# An antibody Fv against an Enterococcus CDI immunity protein

The binder covers a helical face of the target, where hydrophobic side chains lie between a glutamate and a tyrosine, along with a neighbouring loop that carries a proline and leads into a run of acidic residues. The target is a CDI immunity protein domain-containing protein from Enterococcus, and the sequence may represent just one domain.

Target sequence: MMMEQDGKRVGGDSDHWIYLTNLKAYNEGFLLGVYLHFPFDEEDLAQAYQTICVGNEFVDEFGYSYEEYFITDYDVPFSVGEYDFPQSLAERFIKAVYKFDLNRK

Starting Fv: VH: EVQLVESGGGVVQPGGSLRLSCAASGFTGAIIGMSWIRQAPGKGLEWVSGITPFGITTYYRDSVKGRFTISRDNSRKTLYLQMNSLRAEDTAVYYCARKDLPDSSLEITRYWGQGTTVTVSS VL: DIVMTQTPLSLPVTPGEPASISCRSNQDLLHSNGNTYLEWYLQKPGQSPRLLIYKVSNRASGVPDRFSGSGAGTDFTLRISRVEAEDVGVYYCMQDEGDSLTFGQGTKVDIK

Folding the sequences together gives this model.
């Protein structure tokens, strides 16, 4: 059973984002994800993981944790892999600011 | 109010080690990067090292490569500079500097601490 | 390696008169995005540096309009249209590649 979690967003005010999805929940038939908007910092990323229950503190009835994520959608002017590190993407976005004025919209 | 506060400076013999810290507080902007910049007595400003917001990439001036290590602890909002094999020419005031992403005004914002003094003498 | 060269290194000034400081790089600082990340700083005695000008010609917030920047490519100038007593200190040009920073040697501006 797949469930969509609409409207959740974390991070900055830009129109650019990645959609982080809880991998174990997805394999169990739940769509548990969040829009993580650029620019974001470590607190934003931690909040995103908390929001989608990614971490060692989230366990199923057998004690297996929901530690894994994957990226199922995105809106940035560069390619994003399913398992890219969000921290690396945040830094790529920062470098894009120096090349492409973020406020040009 | 925003603050950058350096600490860990002192007097050390050549070949010794020191660890500088820079504690950040009050910032609300998105960070682009942080740097260590030094100024020897009576001399100009000299960039030493830089680090990206998540610590993925570090940069060093050639004269400190292999001796200095920049790092950060984002949970404590603190920047570090580990300085090993110190030399007399490393004597300087060391500034922590932070660069934030500009807001809607497109102004690039860079902040400086007050500095911490490192003296390397026999 | 980028090298930034300032002239003069010492600039005695009379209050009320104009002053100019030159900064030259050994490489063209024009970025592929059309910007030039050239900045000017003032360090007053006993203080940390203060940003005056960014991207060649833009005054930072709170900087008086008597300060102006100009230039392109390898040659840049800071002008003070009417020097005031509080303008004394050491002025630095700086280029910012994003990865590293390079400062000029500094220009000490002093009264008389």
């Amino acid at each position: 059973m797949m469930m969509e979690q609409d409207g959740k967003r974390v991070g900055g005010d830009s129109d650019h984002w990645i959609y982080l999805t809880n991998l174990k929940a997805y394999n169990e038939g739940f769509l548990l994800g969040v829009y993580l908007h650029f620019p974001f910092d470590e607190e934003d990323l931690a909040q995103a993981y908390q929001t989608i229950c990614v971490g060692n503190e989230f366990v199923d009835e057998f004690g297996y944790s929901y530690e894994e994520y994957f990226i199922t959608d995105y809106d940035v002017p560069f390619s994003v892999g399913e398992y890219d590190f969000p921290q690396s993407l945040a830094e790529r976005f920062i470098k894009a600011v120096y090349k492409f004025d973020l406020n040009r919209k | 109010e925003v603050q950058l506060v350096e600490s860990g400076g002192g007097v050390v013999q050549p070949g010794g080690s020191l660890r500088l810290s820079c504690a950040a507080s009050g910032f609300t902007g998105a960070i682009i990067g942080m740097s260590w910049i030094r100024q020897a007595p009576g001399k100009g400003l000299e960039w030493v090292s830089g680090i990206t917001p998540f610590g993925i990439t570090t940069y060093y001036r050639d004269s400190v490569k292999g001796r200095f290590t920049i790092s950060r602890d984002n949970s404590r909002k603190t920047l570090y500079l580990q300085m090993n094999s110190l030399r007399a020419e490393d004597t300087a005031v060391y500034y922590c500097a932070r660069k934030d992403l500009p807001d809607s005004s497109l102004e690039i914002t860079r902040y400086w601490g007050q500095g911490t003094t490192v003296t390397v003498s026999s | 390696d980028i090298v930034m060269t300032q002239t003069p290194l010492s600039l005695p000034v009379t209050p009320g008169e104009p002053a100019s400081i030159s900064c030259r790089s050994n490489q063209d600082l024009l970025h592929s995005n059309g910007n030039t990340y050239l900045e000017w700083y003032l360090q007053k005695p006993g203080q940390s540096p203060r940003l005056l000008i960014y991207k060649v010609s833009n005054r930072a917030s709170g900087v008086p309009d008597r300060f102006s920047g100009s230039g392109a490519g390898t040659d840049f100038t800071l002008r003070i249209s009417r020097v005031e007593a509080e303008d004394v200190g050491v002025y630095y040009c700086m280029q910012d590649e994003g990865d590293s920073l390079t400062f000029g040697q500094g220009t000490k501006v002093d009264i008389k």

Nothing here has been assayed: structures and effects on binding alike are model predictions. Residues are numbered sequentially along each chain, without an antibody numbering scheme. Each round makes one mutation in the parent sequence, meaning the best design so far.

## CDR-H3 and CDR-H2: the target's loops and Glu91

Round 1 changes heavy-chain aspartate 103 to lysine in CDR-H3, where the aspartate has no lasting contact with the target. Predicted affinity rises, and the mutation joins the parent sequence. The lysine forms salt bridges with target Asp41 and Asp44, rests against Gly12 and shares a backbone hydrogen bond with Asp13. Reversing the charge probably turns repulsion from this acidic patch into attraction, outweighing the loss of a salt bridge between heavy-chain Lys77 and target Glu43.

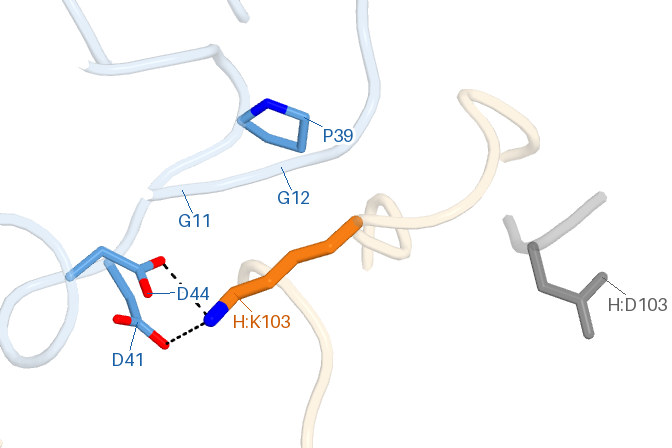
Heavy-chain aspartate 103 (gray) to lysine (orange), with the old binder laid onto the new pose and target Gly11, Gly12, Pro39, Asp41 and Asp44 in blue. These views use one predicted model apiece and draw its polar contacts as dashes; only those that persist from model to model count as bonds in the text.

Round 2 mutates heavy-chain leucine 106 to phenylalanine. The leucine, also in CDR-H3, lies against target Phe93, Leu102 and Asn103. The variant comes out behind in the prediction. The ring gives up those partners for target Pro39 and Val97, while heavy-chain Leu101 loses Pro39, suggesting that the larger group fits poorly and intrudes on its neighbour.

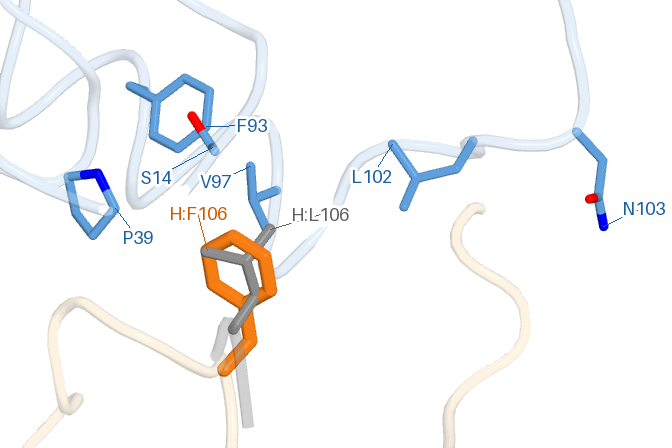
Heavy-chain leucine 106 to phenylalanine, with target Ser14, Pro39, Phe93, Val97, Leu102 and Asn103.

In CDR-H2, round 3 takes heavy-chain threonine 52 to serine. The threonine touches target Glu91 and hydrogen-bonds to it. The result is a predicted loss. Serine keeps both interactions, so the contacts do not explain it, though threonine's methyl group may help orient the hydroxyl.

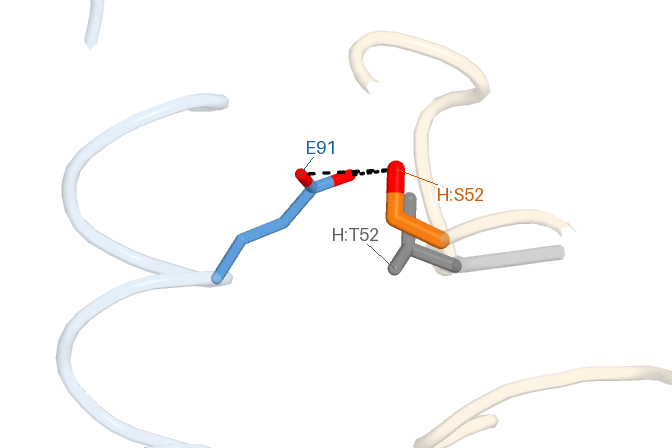
Heavy-chain threonine 52 to serine, beside target Glu91.

## The helix end and the Pro39 patch

Round 4 changes light-chain asparagine 33 to aspartate in CDR-L1. The asparagine hydrogen-bonds to the backbone of target Val97, shares a backbone hydrogen bond with Lys99, and lies against Tyr98, Lys99 and Phe100. Predicted affinity falls sharply. Aspartate retains only a contact with target Lys99, and light-chain Asp96 no longer rests against target Tyr98. The end of a helix exposes backbone carbonyls, which probably welcome an amide's hydrogen-bond donor and repel a carboxylate.

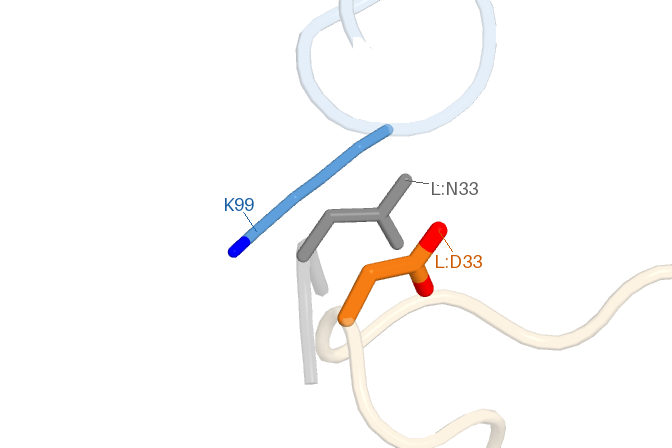
Light-chain asparagine 33 to aspartate near target Lys99, with the old binder laid onto the new pose.

Round 5 mutates heavy-chain leucine 101 to phenylalanine, at a CDR-H3 position touching target Pro39 and Val97. A large predicted loss follows. The ring meets the same partners, so its contacts alone give no explanation. Light-chain hydrogen bonds at the helix end rearrange, perhaps because the extra bulk shifts how the Fv sits.

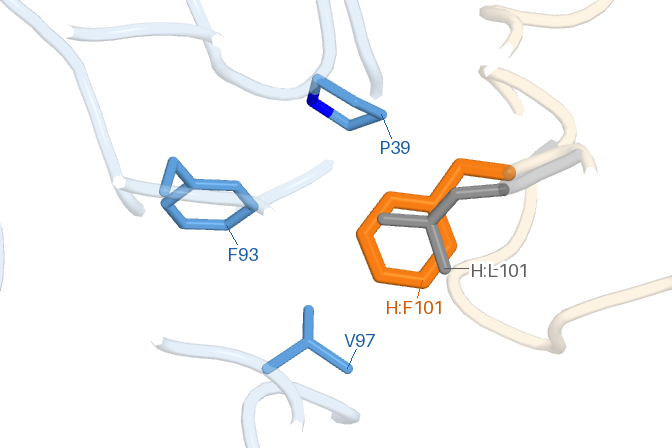
Heavy-chain leucine 101 to phenylalanine, with target Pro39, Phe93 and Val97.

In round 6 the mutation is heavy-chain alanine 30 to valine, in CDR-H1, where the alanine reaches only target Pro39. This design comes out ahead in the prediction and becomes the parent sequence, with heavy-chain Lys103 retained. Valine extends the contact to target Phe40 and Asp41. Covering more of this loop probably accounts for the gain, even though the lysine loses its salt bridge to target Asp41.

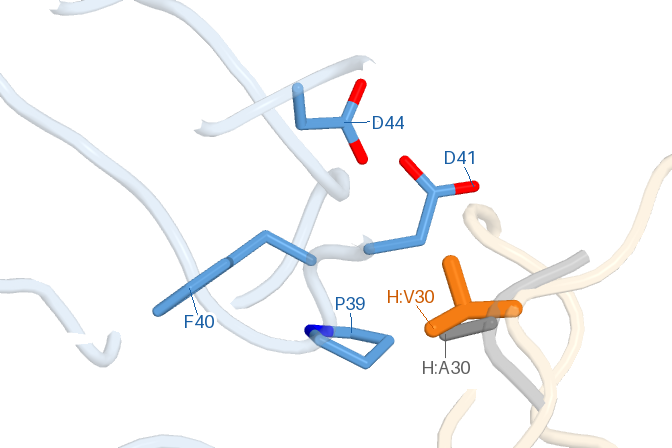
Heavy-chain alanine 30 to valine, with target Pro39, Phe40, Asp41 and Asp44.

Round 7 changes heavy-chain leucine 106 to valine. In the current parent sequence, the leucine contacts target Ser14, Pro39, Phe93, Leu102 and Asn103. Predicted affinity falls. Valine reaches only Asn103, and light-chain Asp96 loses its hold on target Tyr98. Taken with the phenylalanine result, this suggests a site that needs leucine's reach but poorly accommodates a ring.

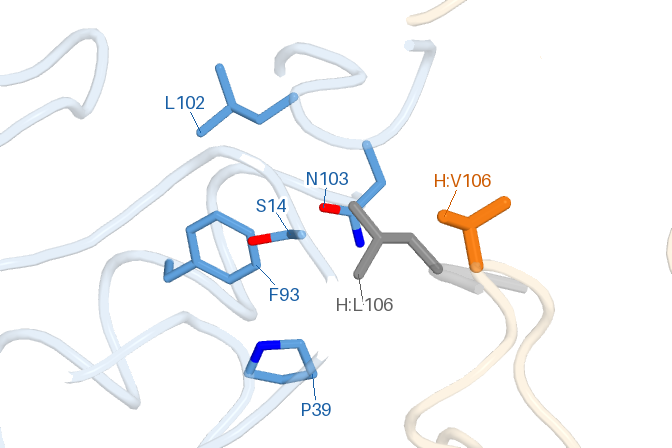
Heavy-chain leucine 106 to valine, with target Ser14, Pro39, Phe93, Leu102 and Asn103.

Round 8 takes light-chain histidine 31 to tyrosine, at a CDR-L1 position resting on target Tyr98. Predicted affinity is essentially unchanged, and histidine stays. Tyrosine makes the same contact, so either ring seems to serve.

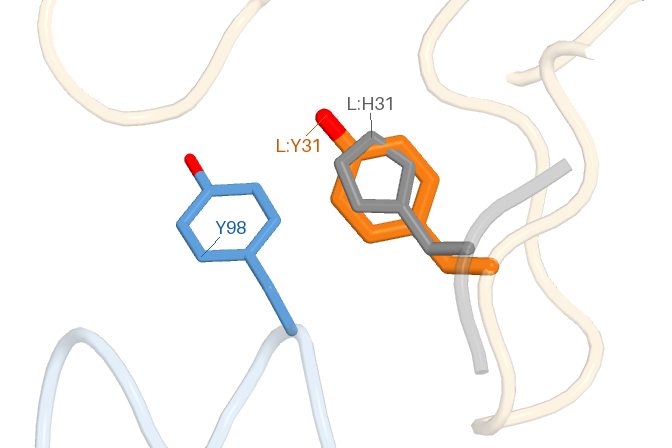
Light-chain histidine 31 to tyrosine, beside target Tyr98.

Round 9 mutates heavy-chain leucine 101 to valine. At this stage the leucine touches only target Pro39. The prediction puts the variant behind. Valine still meets Pro39, but light-chain Ser32 and Asn33 lose hydrogen bonds to the backbone of target Lys99 and Tyr98, respectively. Since both larger and smaller replacements disturb the helix end, leucine may set the spacing between Fv and target.

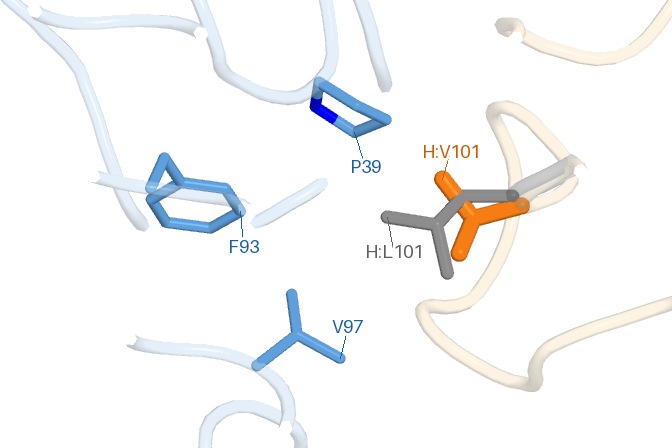
Heavy-chain leucine 101 to valine, with target Pro39, Phe93 and Val97.

## CDR-H2 and the light chain along the helix

Round 10 changes heavy-chain isoleucine 56 to aspartate. This CDR-H2 isoleucine lies across target Gln87, Ser88 and Glu91. The variant comes out far behind in the prediction. Aspartate finds no stable partner, and heavy-chain Thr52 and Pro53 both lose target Glu91. The likely cause is lost nonpolar contact, compounded by repulsion from that glutamate.

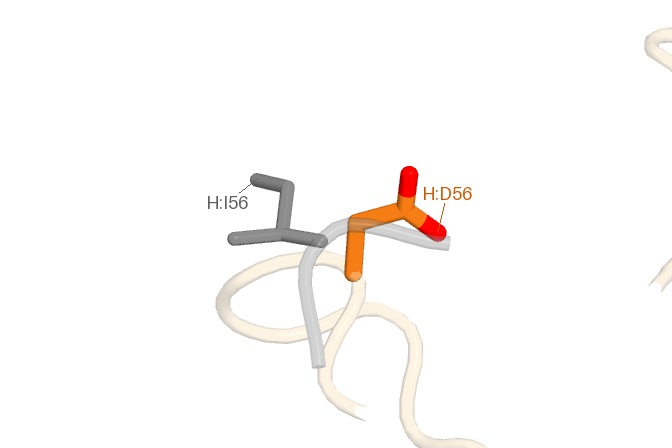
Heavy-chain isoleucine 56 to aspartate, with the old binder laid onto the new pose and no target residue near enough to draw.

In CDR-L3, round 11 mutates light-chain glutamate 97 to methionine. The glutamate only grazes target Tyr98. Predicted affinity falls steeply. Methionine just brushes target Lys99, while heavy-chain Gly55 loses its backbone hydrogen bond to target Glu91 and heavy-chain Leu106 loses target Ser14 and Phe93. The faint local contacts do not explain so large an effect. The charge may complement nearby target lysines or support the loop's shape.

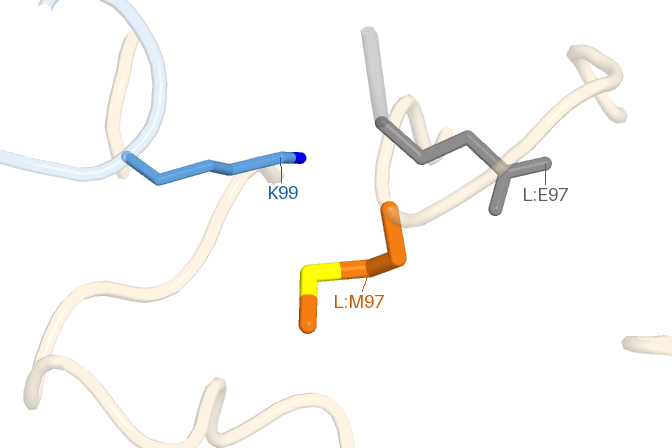
Light-chain glutamate 97 to methionine, near target Lys99.

Round 12 takes the adjacent light-chain aspartate 96 to leucine. The aspartate sits against target Tyr98 and hydrogen-bonds to it. The predicted loss is large. Leucine makes only glancing contact with the tyrosine, and light-chain His31 loses touch with it. The hydrogen bond, which a leucine side chain cannot supply, probably helps hold the ring against the light chain.

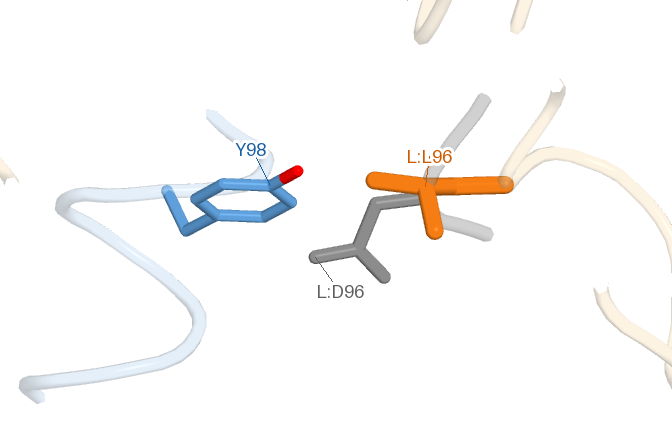
Light-chain aspartate 96 to leucine beside target Tyr98, with the old binder laid onto the new pose.

Round 13 changes heavy-chain threonine 57 to lysine, at a CDR-H2 position that scarcely reaches target Glu91. The two designs come out about level in the prediction, so threonine is kept. The lysine lies near the like charge of target Lys95 and forms no salt bridge. It may be exposed enough for that repulsion to matter little.

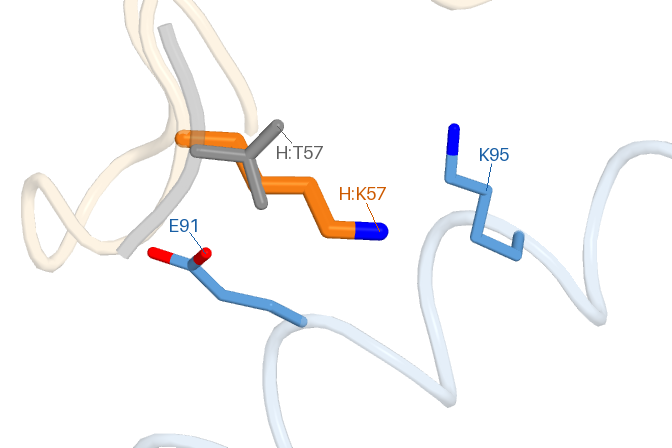
Heavy-chain threonine 57 to lysine, with target Glu91 and Lys95.

Round 14 mutates heavy-chain isoleucine 56 to glutamine, replacing the side chain that covers target Gln87, Ser88 and Glu91. Predicted affinity falls. Glutamine touches Ser88 and Glu91, hydrogen-bonding to the first and, through its backbone, to the second, but it loses Gln87. The loss is milder than with aspartate, consistent with a surface that prefers nonpolar cover and tolerates negative charge especially poorly.

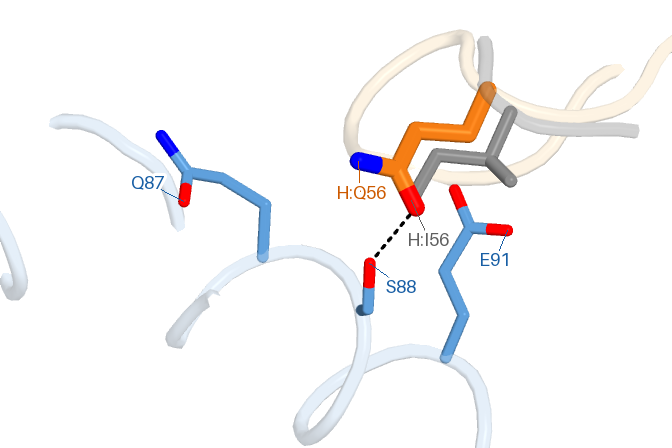
Heavy-chain isoleucine 56 to glutamine, with target Gln87, Ser88 and Glu91.

Round 15 changes light-chain asparagine 33 to glutamine. Here the asparagine hydrogen-bonds to the backbone of target Val97, Tyr98 and Lys99 and touches Tyr98 and Phe100. The mutation brings a predicted loss. Glutamine keeps only the Phe100 contact, and heavy-chain Pro53 and Phe54 lose target Glu91. The extra methylene probably misplaces the amide. Together with the aspartate result, this suggests that both length and a donor group matter.

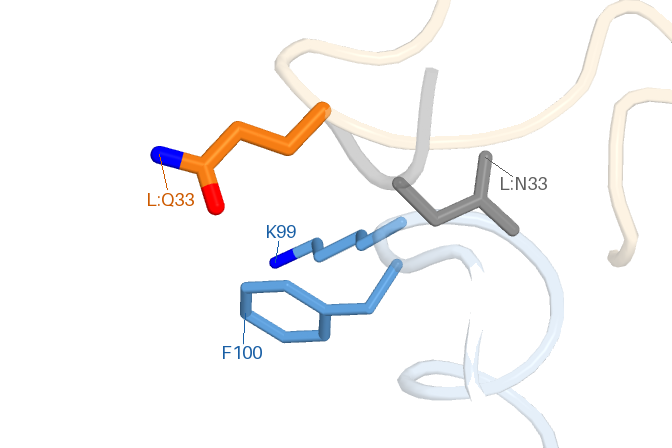
Light-chain asparagine 33 to glutamine near target Lys99 and Phe100, with the old binder laid onto the new pose.

## The interface as a whole

The best design is the one from round 6, carrying heavy-chain aspartate 103 to lysine and heavy-chain alanine 30 to valine. It comes out far ahead of the starting Fv in the prediction, with moderate confidence in its modelled interface.

Final Fv: VH: EVQLVESGGGVVQPGGSLRLSCAASGFTGVIIGMSWIRQAPGKGLEWVSGITPFGITTYYRDSVKGRFTISRDNSRKTLYLQMNSLRAEDTAVYYCARKDLPKSSLEITRYWGQGTTVTVSS VL: DIVMTQTPLSLPVTPGEPASISCRSNQDLLHSNGNTYLEWYLQKPGQSPRLLIYKVSNRASGVPDRFSGSGAGTDFTLRISRVEAEDVGVYYCMQDEGDSLTFGQGTKVDIK

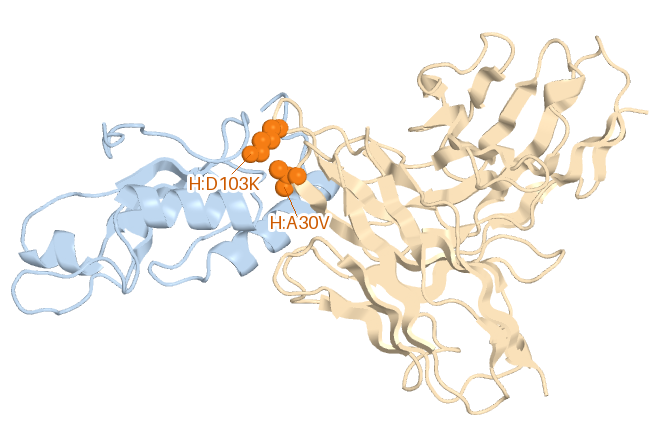
The final complex, with the target in pale blue, the binder in pale orange and the mutated heavy-chain Val30 and Lys103 side chains as orange spheres.

At the target's acidic patch around Asp44, the predictions favor a positive side chain at heavy-chain 103. Around target Pro39 they favor aliphatic groups of matched size: valine at heavy-chain 30 and leucine at 101 and 106, where both phenylalanine and valine are best avoided. Beside target Glu91 they favor heavy-chain Thr52 as a hydrogen-bond partner and nonpolar Ile56 over an amide or, especially, an acid. Heavy-chain Phe54 also makes broad contact there, but is untested.

At the helix end around target Tyr98, the predictions favor keeping the polar light-chain residues: Asn33 as a short donor to the target backbone, Asp96 as the tyrosine's partner, and Glu97 for less certain reasons. An acid at light-chain 33, or the hydrophobic replacements tried at 96 and 97, each bring a large predicted loss. Light-chain 31 and heavy-chain 57 each tolerate the one substitution tried, without predicted gain.